# Side-chain substitutions in a minibinder for an archaeal Trm112 family protein

The target, an archaeal Trm112 family protein, has the sequence: MCKLKYRLMDILACPMCRNFPLRLIVFSRDSRYSVKETMRCELYCSYHDGLIEQLKETNCKECYSFEITDGLLICQRCGRWYAIIDEIPIMLPDNFRDRKREREFVERWGDKIPPEILKTLSME

The starting design, a 90-residue minibinder, is: GKKKGIITIYLLDKNDNELAKREFERKKSKLKEEKKKMIEIFEKYFIKGEKYSLAIYKNGIPVRYIKRKFKSIKKVLKILFENDSFFLLN

Backbone model:
């Protein structure tokens, strides 16, 4: 019932440093049939990982057929990261972070997390 | 999880001053109506070419985003409400 689409990344910024766009790494996604009209992203396409103005074509129909269940959002400006768990992006400022949940997430998905990010995560 | 909660969405100017605010219950059945009302209200503050941000609070937990430039607040809100997982966070 909950929906999380790639194109949400076209509007999300880091809650701490406000940098846009966030880097998206998808660990798990579901496929859905889609025949609906789709709209192209305005600034950033997380599916093709590129700025819209620099992309010649975007496969938005294919992109829209996916719903992201689990993944990682990374601010490349400040290095902060935000988990996506069960289709929910957990974008909390530092003082609201749940360190136990974060450790469990890293334990579950560690093999798919880039090594440079793992270094930051293991610092607590 | 299904929990009672309040979503608060602020429209902020480039200096993070509040221009407008909407609060609504975290209920899927109410999202379509709230999207329509929020577009109507927030469009009144839109000046083409200006920078805005939305700040989103879920049960008192802030989530923020910033875009350098909006072409359309209506399009931004449509994207936000399409991704209703933001509103169902426990």
């Amino acid at each position: 019932m909950c929906k999380l689409k790639y194109r949400l990344m076209d509007i999300l910024a880091c809650p701490m440093c406000r940098n846009f766009p966030l880097r998206l790494i998808v660990f798990s996604r579901d496929s859905r049939y889609s025949v609906k009209e789709t709209m192209r992203c305005e600034l950033y396409c997380s599916y093709h990982d590129g700025l819209i103005e620099q992309l010649k074509e975007t496969n938005c129909k294919e992109c829209y057929s996916f719903e992201i269940t689990d993944g990682l959002l990374i601010c490349q400006r400040c290095g902060r990261w935000y988990a996506i768990i069960d289709e929910i992006p957990i974008m909390l400022p530092d003082n609201f972070r749940d360190r136990k949940r974060e450790r469990e997430f890293v334990e579950r998905w560690g093999d798919k997390i880039p090594p440079e990010i793992l270094k930051t995560l293991s610092m607590e | 999880g299904k929990k009672k909660g309040i979503i608060t969405i602020y429209l902020l100017d480039k200096n993070d001053n509040e221009l407008a605010k909407r609060e609504f219950e975290r209920k899927k059945s109410k999202l379509k109506e709230e999207k329509k009302k929020m577009i109507e209200i927030f469009e009144k503050y839109f000046i083409k070419g200006e920078k805005y941000s939305l700040a989103i609070y879920k049960n008192g937990i802030p989530v923020r985003y910033i875009k350098r430039k909006f072409k359309s607040i209506k399009k931004v809100l449509k994207i936000l409400f399409e991704n209703d997982s933001f509103f169902l966070l426990n």

The target site combines helical R7, L8, D10 and I11 with loops bearing M1–K5, L12, A13, P15, R18, E42 and E87–P93, mixing hydrophobic patches with charges and accessible backbone. All structures and effects of sequence changes are inferred from predictions, not measured. Each candidate carries substitutions in the binder and is compared with the baseline, the best design so far.

## 1. P62S and D84L

P62, in strand 4, rests on target P93, while D84, in helix 3, hydrogen-bonds to the target's K3 backbone. This candidate merits attention because it greatly impairs predicted binding. No reliable pose emerges, so neither substitution can be singled out, and the starting design remains the baseline.

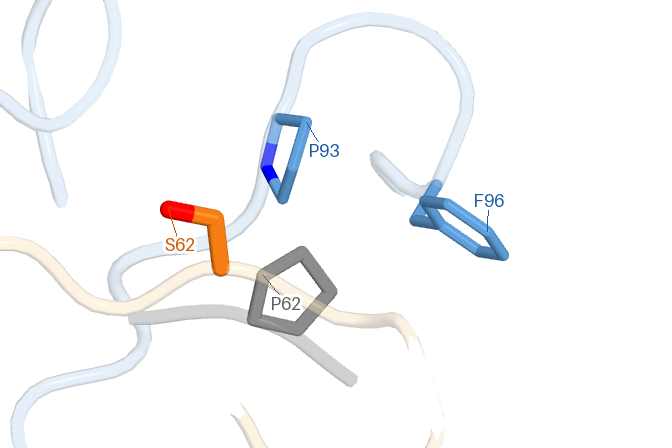
P62S beside target P93 and F96, with the old side chain gray, the new one orange and target residues blue. Only one of the repeated predictions is pictured each time, with dashes for its possible hydrogen bonds; the text follows the consensus of the predictions, so the two can differ.

## 2. I66Q and S85E

I66, in strand 4, contacts target R18; S85, in helix 3, hydrogen-bonds to the target's K3 and E87 backbone. The expected effect on affinity is detrimental. Q66 gains a bond to the target's I11 backbone, but E85 only grazes target M1 and C2. Glutamate may be too long for serine's niche.

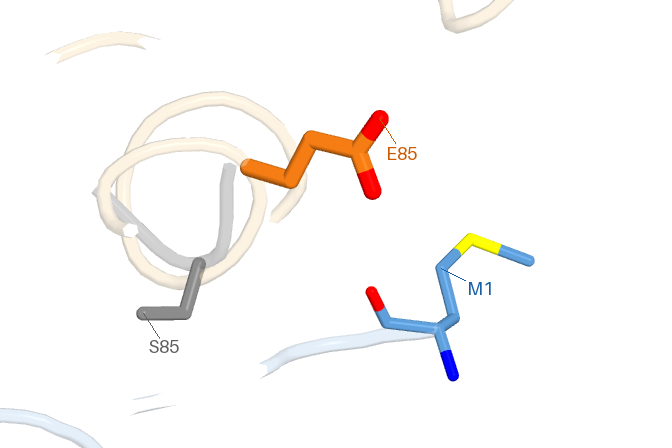
S85E near target M1, with the old binder overlaid on the new pose.

## 3. D84F and S85A

Both original residues hydrogen-bond to the target's K3 backbone. The model indicates impaired binding. F84 finds no stable partner and A85 merely brushes target C2. Neither side chain can hydrogen-bond, which plausibly loosens helix 3.

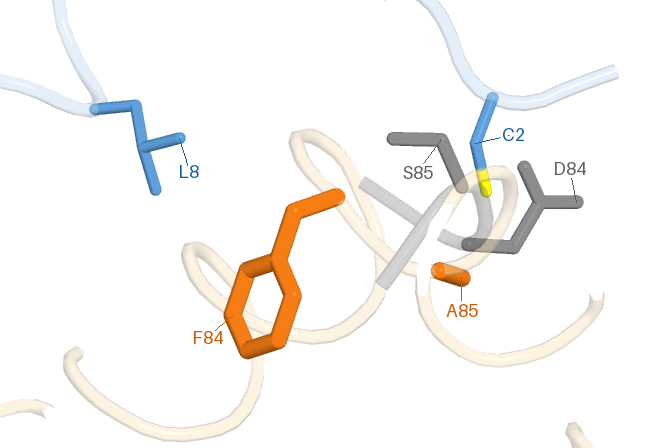
D84F and S85A near target C2 and L8, with the old binder overlaid on the new pose.

## 4. D16R and I79W

Loop residue D16 forms a salt bridge with target R18, and I79, in helix 2, lies against target L8 and I11. For predicted binding, the pair is strongly detrimental. The pose shifts, with R16 beside the like-charged target R18 and W79 against target R7, L8 and I11. Repulsion, crowding or both could be responsible.

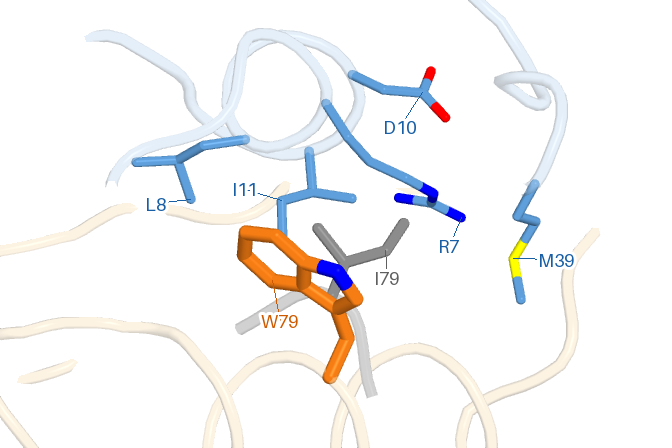
I79W among target R7, L8, D10, I11 and M39.

## 5. I61A and L89I

I61, in strand 4, touches target F96, and L89, in the terminal loop, touches target I88. The pair is of interest because it scarcely moves predicted binding. Both replacements keep these partners, suggesting some tolerance of side-chain shape. The baseline stays unchanged.

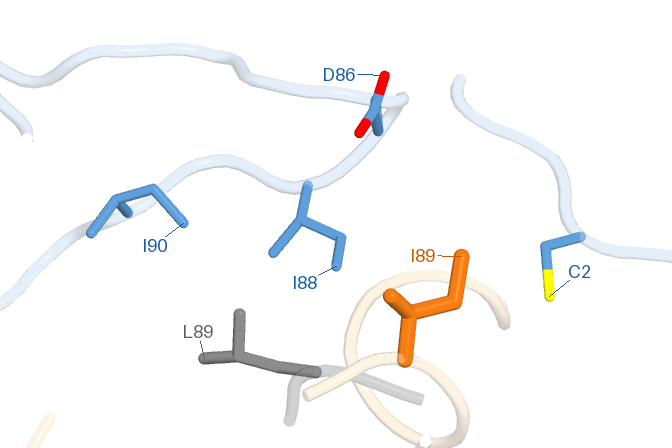
L89I with target C2, I88 and I90.

## 6. Y65M and K67R

Y65, in strand 4, contacts target I11 and L12; K67, in the following loop, forms salt bridges with target D10 and E42. The expected effect on affinity is beneficial, and this becomes the baseline. M65 pairs backbone to backbone with target A13 and contacts P15 and R18. R67 keeps both bridges, adding contact with target F20 and a backbone bond with target I11. Closer backbone pairing may explain the gain.

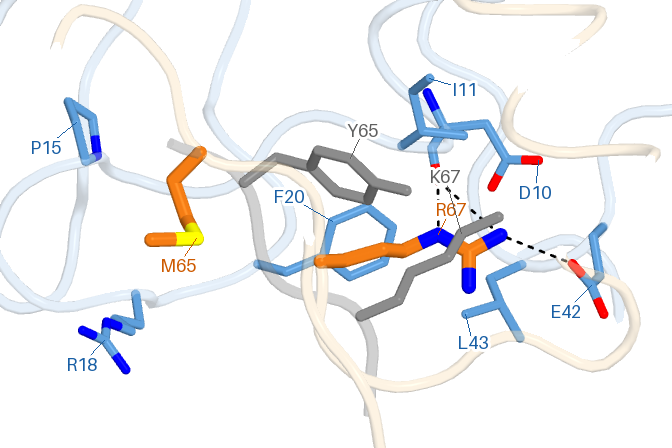
Y65M and K67R with target D10, I11, P15, R18, F20, E42 and L43.

## 7. R64M and M65Y

In the baseline, strand residue R64 hydrogen-bonds to the target's P89 backbone, and M65 pairs with target A13. The model indicates improved binding, and both substitutions are carried forward. M64 settles on target L12, where a nonpolar chain probably fits better than a charge. The restored tyrosine keeps methionine's contacts, so the A13 pairing does not require methionine.

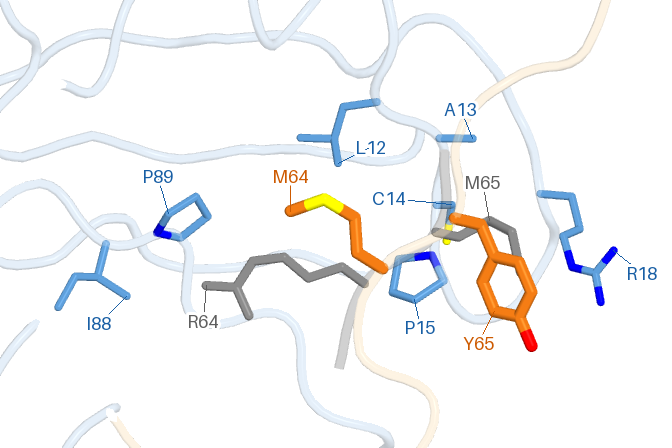
R64M and M65Y with target L12, A13, P15, R18 and P89.

## 8. R67L and I79W

R67 bridges target D10 and E42, while I79 contacts target R7, L8 and I11. As far as predicted binding goes, the pair is highly detrimental, and no dependable pose is found. Leucine cannot form salt bridges, and W79 also featured in candidate 4, so both are suspect.

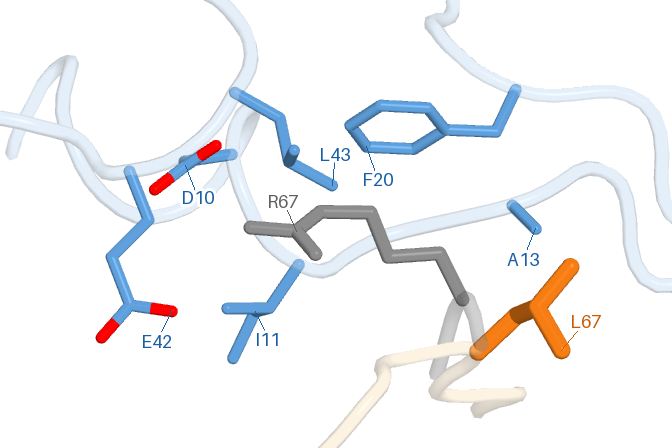
R67L near target D10, I11, F20, E42 and L43.

## 9. Y65D and N83E

Y65 lies on target A13, P15 and R18; loop residue N83 touches target K3 and L4 and bonds to the E87 backbone. This candidate is instructive because it sharply weakens predicted binding. D65 and E83 form salt bridges with target R18 and R7 respectively, but the pose shifts and R67 loses target D10. The new charge pairs apparently cannot replace the original fit.

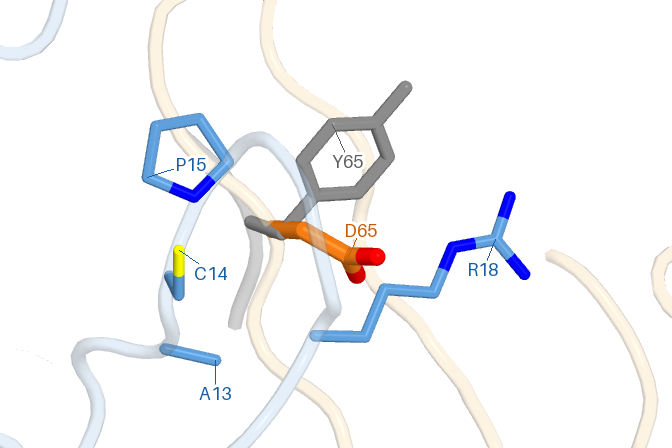
Y65D beside target A13, C14, P15 and R18.

## 10. L80I and L89I

L80, in helix 2, grazes target I11, and L89 contacts target I88. The expected effect on affinity is favorable, giving a new baseline. I80 remains marginal, whereas I89 spreads across target I88, I90 and L92. Binder M64 also reaches target L8, and F86 regains target P89. Broader hydrophobic contact is the likely reason, though L89I brought no evident gain in candidate 5.

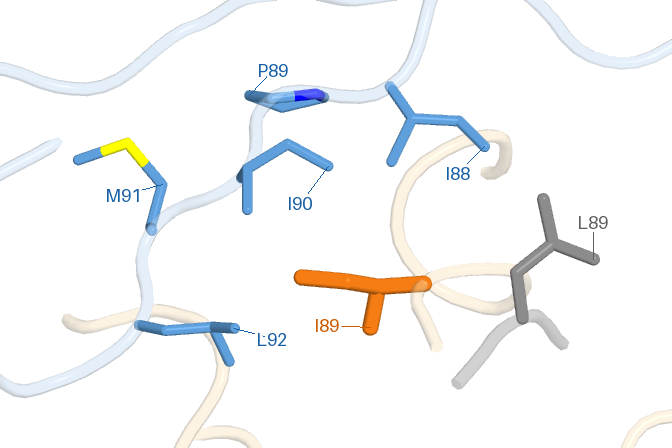
L89I against target I88, P89, I90, M91 and L92.

## 11. R67W and K75T

R67 engages target D10, I11, F20, E42 and L43, and K75, in helix 2, rests on target M39. The model indicates severely impaired binding. Both replacements only skim the target. Losing arginine's salt bridges and hydrogen bonds probably matters, although the shorter T75 may contribute.

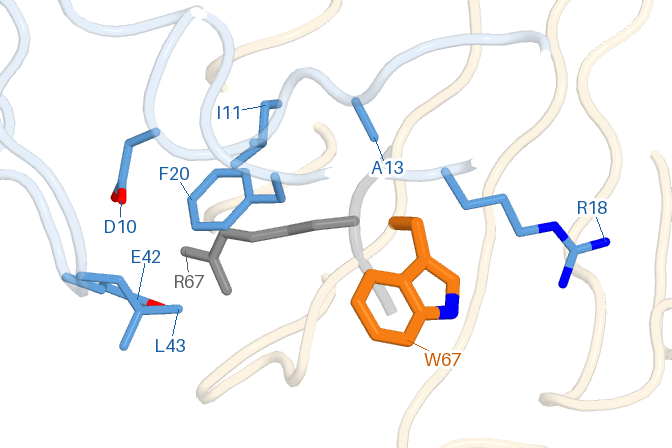
R67W among target D10, I11, F20, E42 and L43.

## 12. Y65F and D84F

Y65 pairs with target A13 and covers P15 and R18; D84 touches target C2 and bonds to the K3 backbone. For predicted binding, the pair is very unfavorable. F65 preserves tyrosine's contacts, but F84 loses the hydrogen bond. That points toward position 84, as in candidate 3, without excluding a role for the tyrosine hydroxyl.

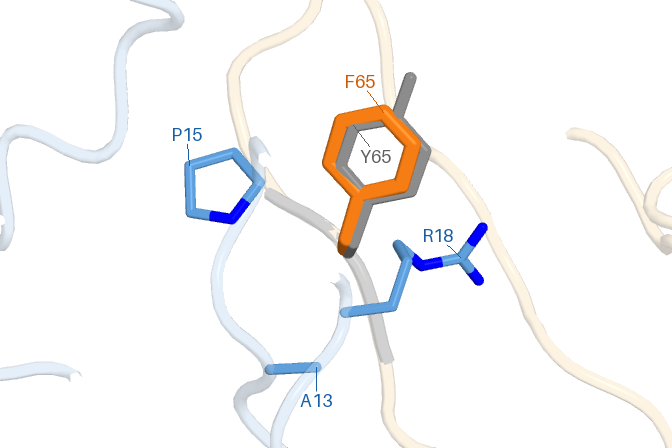
Y65F beside target A13, P15 and R18.

## 13. S53W and R67Y

S53, in strand 3, hydrogen-bonds to target R18, and R67 bridges target D10 and E42. The pair is notable because it greatly reduces predicted binding. Both aromatic rings lie against target R18, the bridges disappear, and Y65 loses its pairing with target A13. The added bulk seems to disturb the strand's fit.

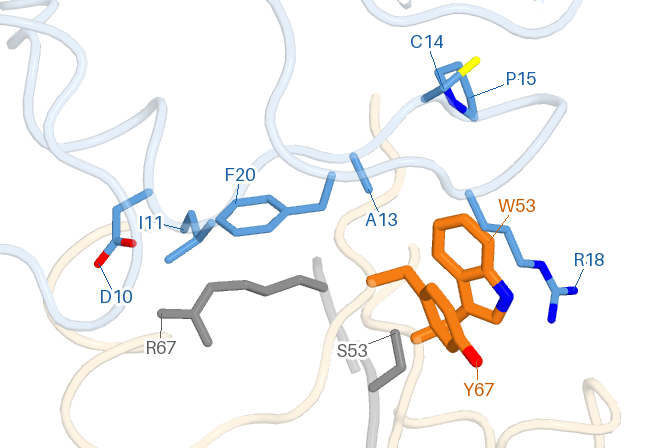
S53W and R67Y near target D10, I11, A13, P15 and R18.

## 14. I79N and N90R

I79 contacts target R7, L8 and I11, and the backbone of terminal N90 bonds to target R101. The expected effect on affinity is adverse. N79 bonds to the target's R7 backbone but leaves L8, while R90 has no lasting partner and I89 loses target I90 and L92. Reduced hydrophobic contact at both places may be the cause.

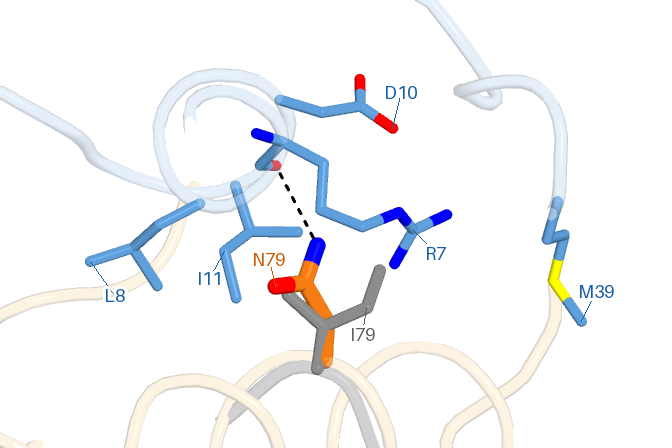
I79N with target R7, L8, D10, I11 and M39.

## 15. I79F and I89E

I79 rests on target R7, L8 and I11, and I89 on target I88, I90 and L92. The model indicates much weaker binding. F79 keeps the same partners, but E89 only brushes target I88. A carboxylate probably suits this nonpolar patch poorly, and the larger ring may also disturb binder N83, which loses its contacts with target K5 and L8.

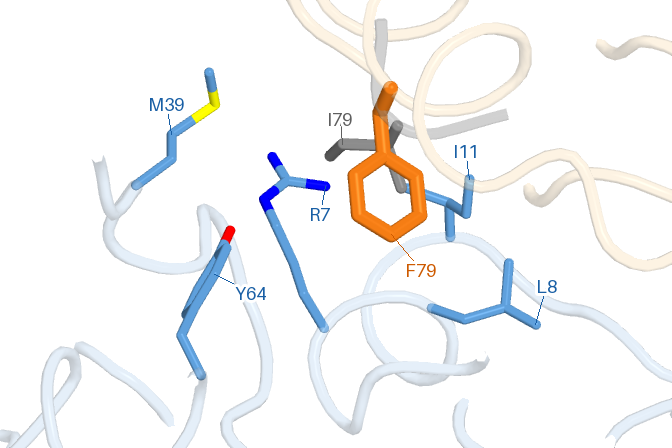
I79F among target R7, L8, I11, M39 and Y64.

## 16. F70N and N83W

Loop residue F70 grazes target E42, while N83 touches target L8 and bonds to the K5 backbone. In terms of predicted binding, the pair is detrimental. N70 makes no consistent contact. W83 covers target K3, L4, L8 and P89 but forfeits the hydrogen bond, and S85 loses target C2, suggesting that extra surface does not compensate.

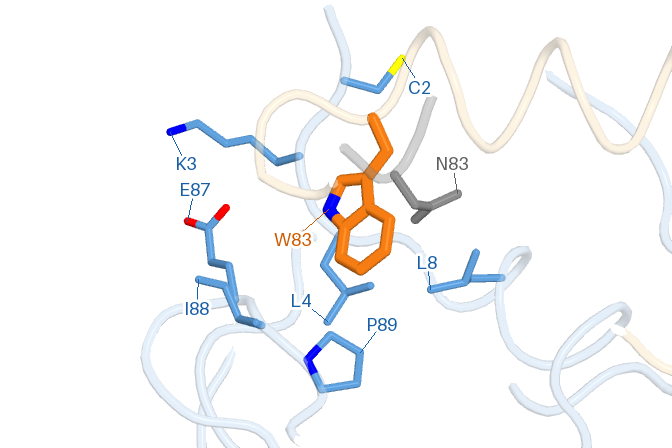
N83W with target K3, L4, L8 and P89.

## 17. N83E and D84V

N83 and D84 hydrogen-bond to the target backbone at K5 and K3 respectively. This candidate deserves a look because it lowers predicted binding. The pose shifts, with E83 bridging to target R7 and V84 meeting target L8. Both backbone bonds are lost, and they may be what positions helix 3.

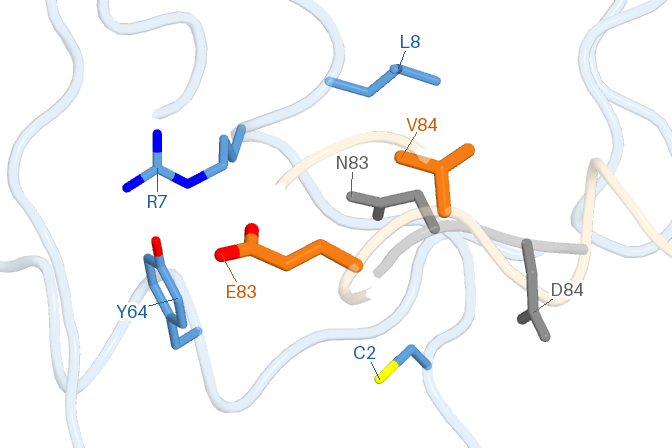
N83E and D84V near target C2, R7, L8 and Y64, with the old binder overlaid on the new pose.

## 18. R68W and E82D

Loop residue R68 sits near the like-charged target R18; E82, in helix 2, bridges to target R7 and hydrogen-bonds to target Y64. The expected effect on affinity is strongly detrimental. W68 finds no steady partner, and D82 only grazes target K3. Aspartate may be too short for glutamate's partners, outweighing any relief of repulsion.

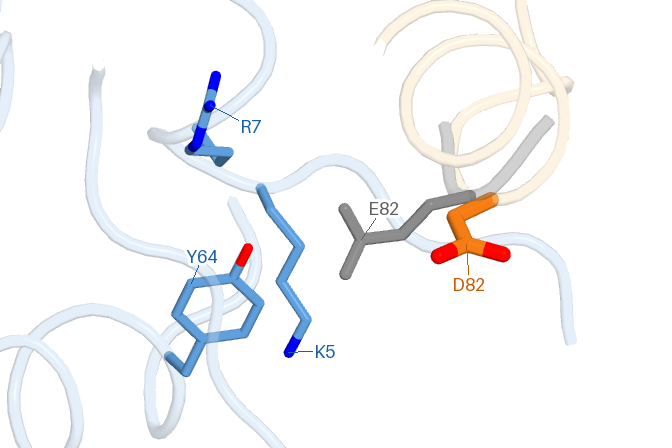
E82D near target K5, R7 and Y64.

## 19. M64E and S85T

M64 lies on target L8 and L12, and S85 bonds to the target's K3 and E87 backbone. The model indicates greatly impaired binding. E64 retains only target L12, and T85 touches target C2 without either hydrogen bond. A charge beside leucines and a branched side chain in a tight niche are both plausible causes.

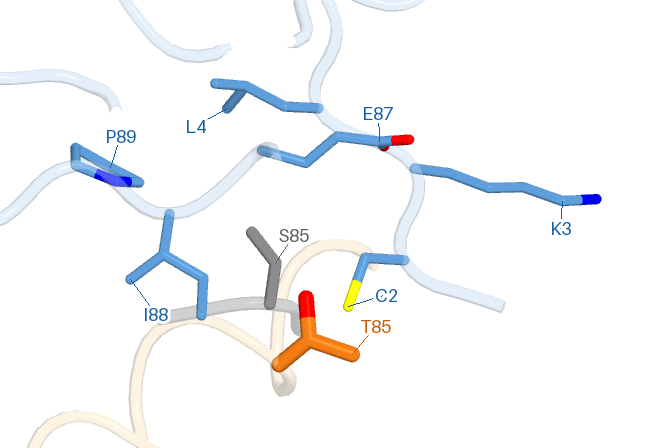
S85T among target C2, K3, L4, E87, I88 and P89.

## What the predictions favor

Candidate 10 is the best design overall. It differs from the start by R64M, K67R, L80I and L89I, and is predicted to bind far better, with a confidently modelled interface.

Its sequence is: GKKKGIITIYLLDKNDNELAKREFERKKSKLKEEKKKMIEIFEKYFIKGEKYSLAIYKNGIPVMYIRRKFKSIKKVLKIIFENDSFFLIN

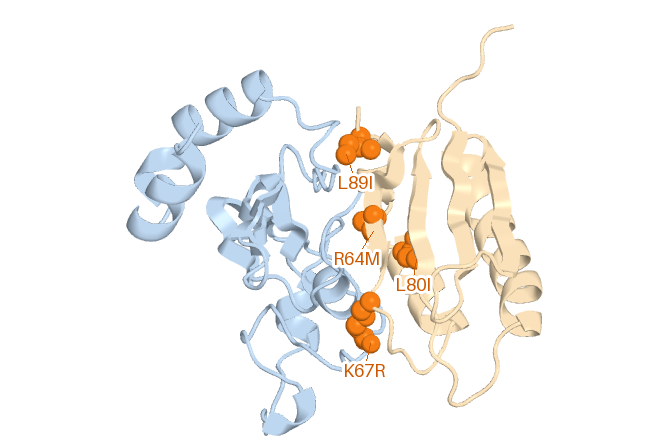
The final complex, with the target pale blue, the binder pale orange and side chains that differ from the start as orange spheres.

Because substitutions came in pairs, individual preferences remain inferences. The predictions favor arginine at binder position 67, bridging target D10 and E42, next to a strand whose Y65 pairs with the target's A13 backbone. They favor moderately sized hydrophobic side chains at three places: M64 on target L8 and L12, I79 on target L8 and I11, and I89 on target I88, I90 and L92. Small polar N83, D84 and S85 secure the target's N-terminal backbone, while E82 reaches target R7 and Y64, and D16 and S53 engage target R18.

The changes to avoid are uncharged replacements at 67, aromatic or polar residues at 79, acids at 64, 65 or 89, and anything that sacrifices the hydrogen bonds at 82–85. New salt bridges or larger rings do not appear to compensate for disturbing this arrangement.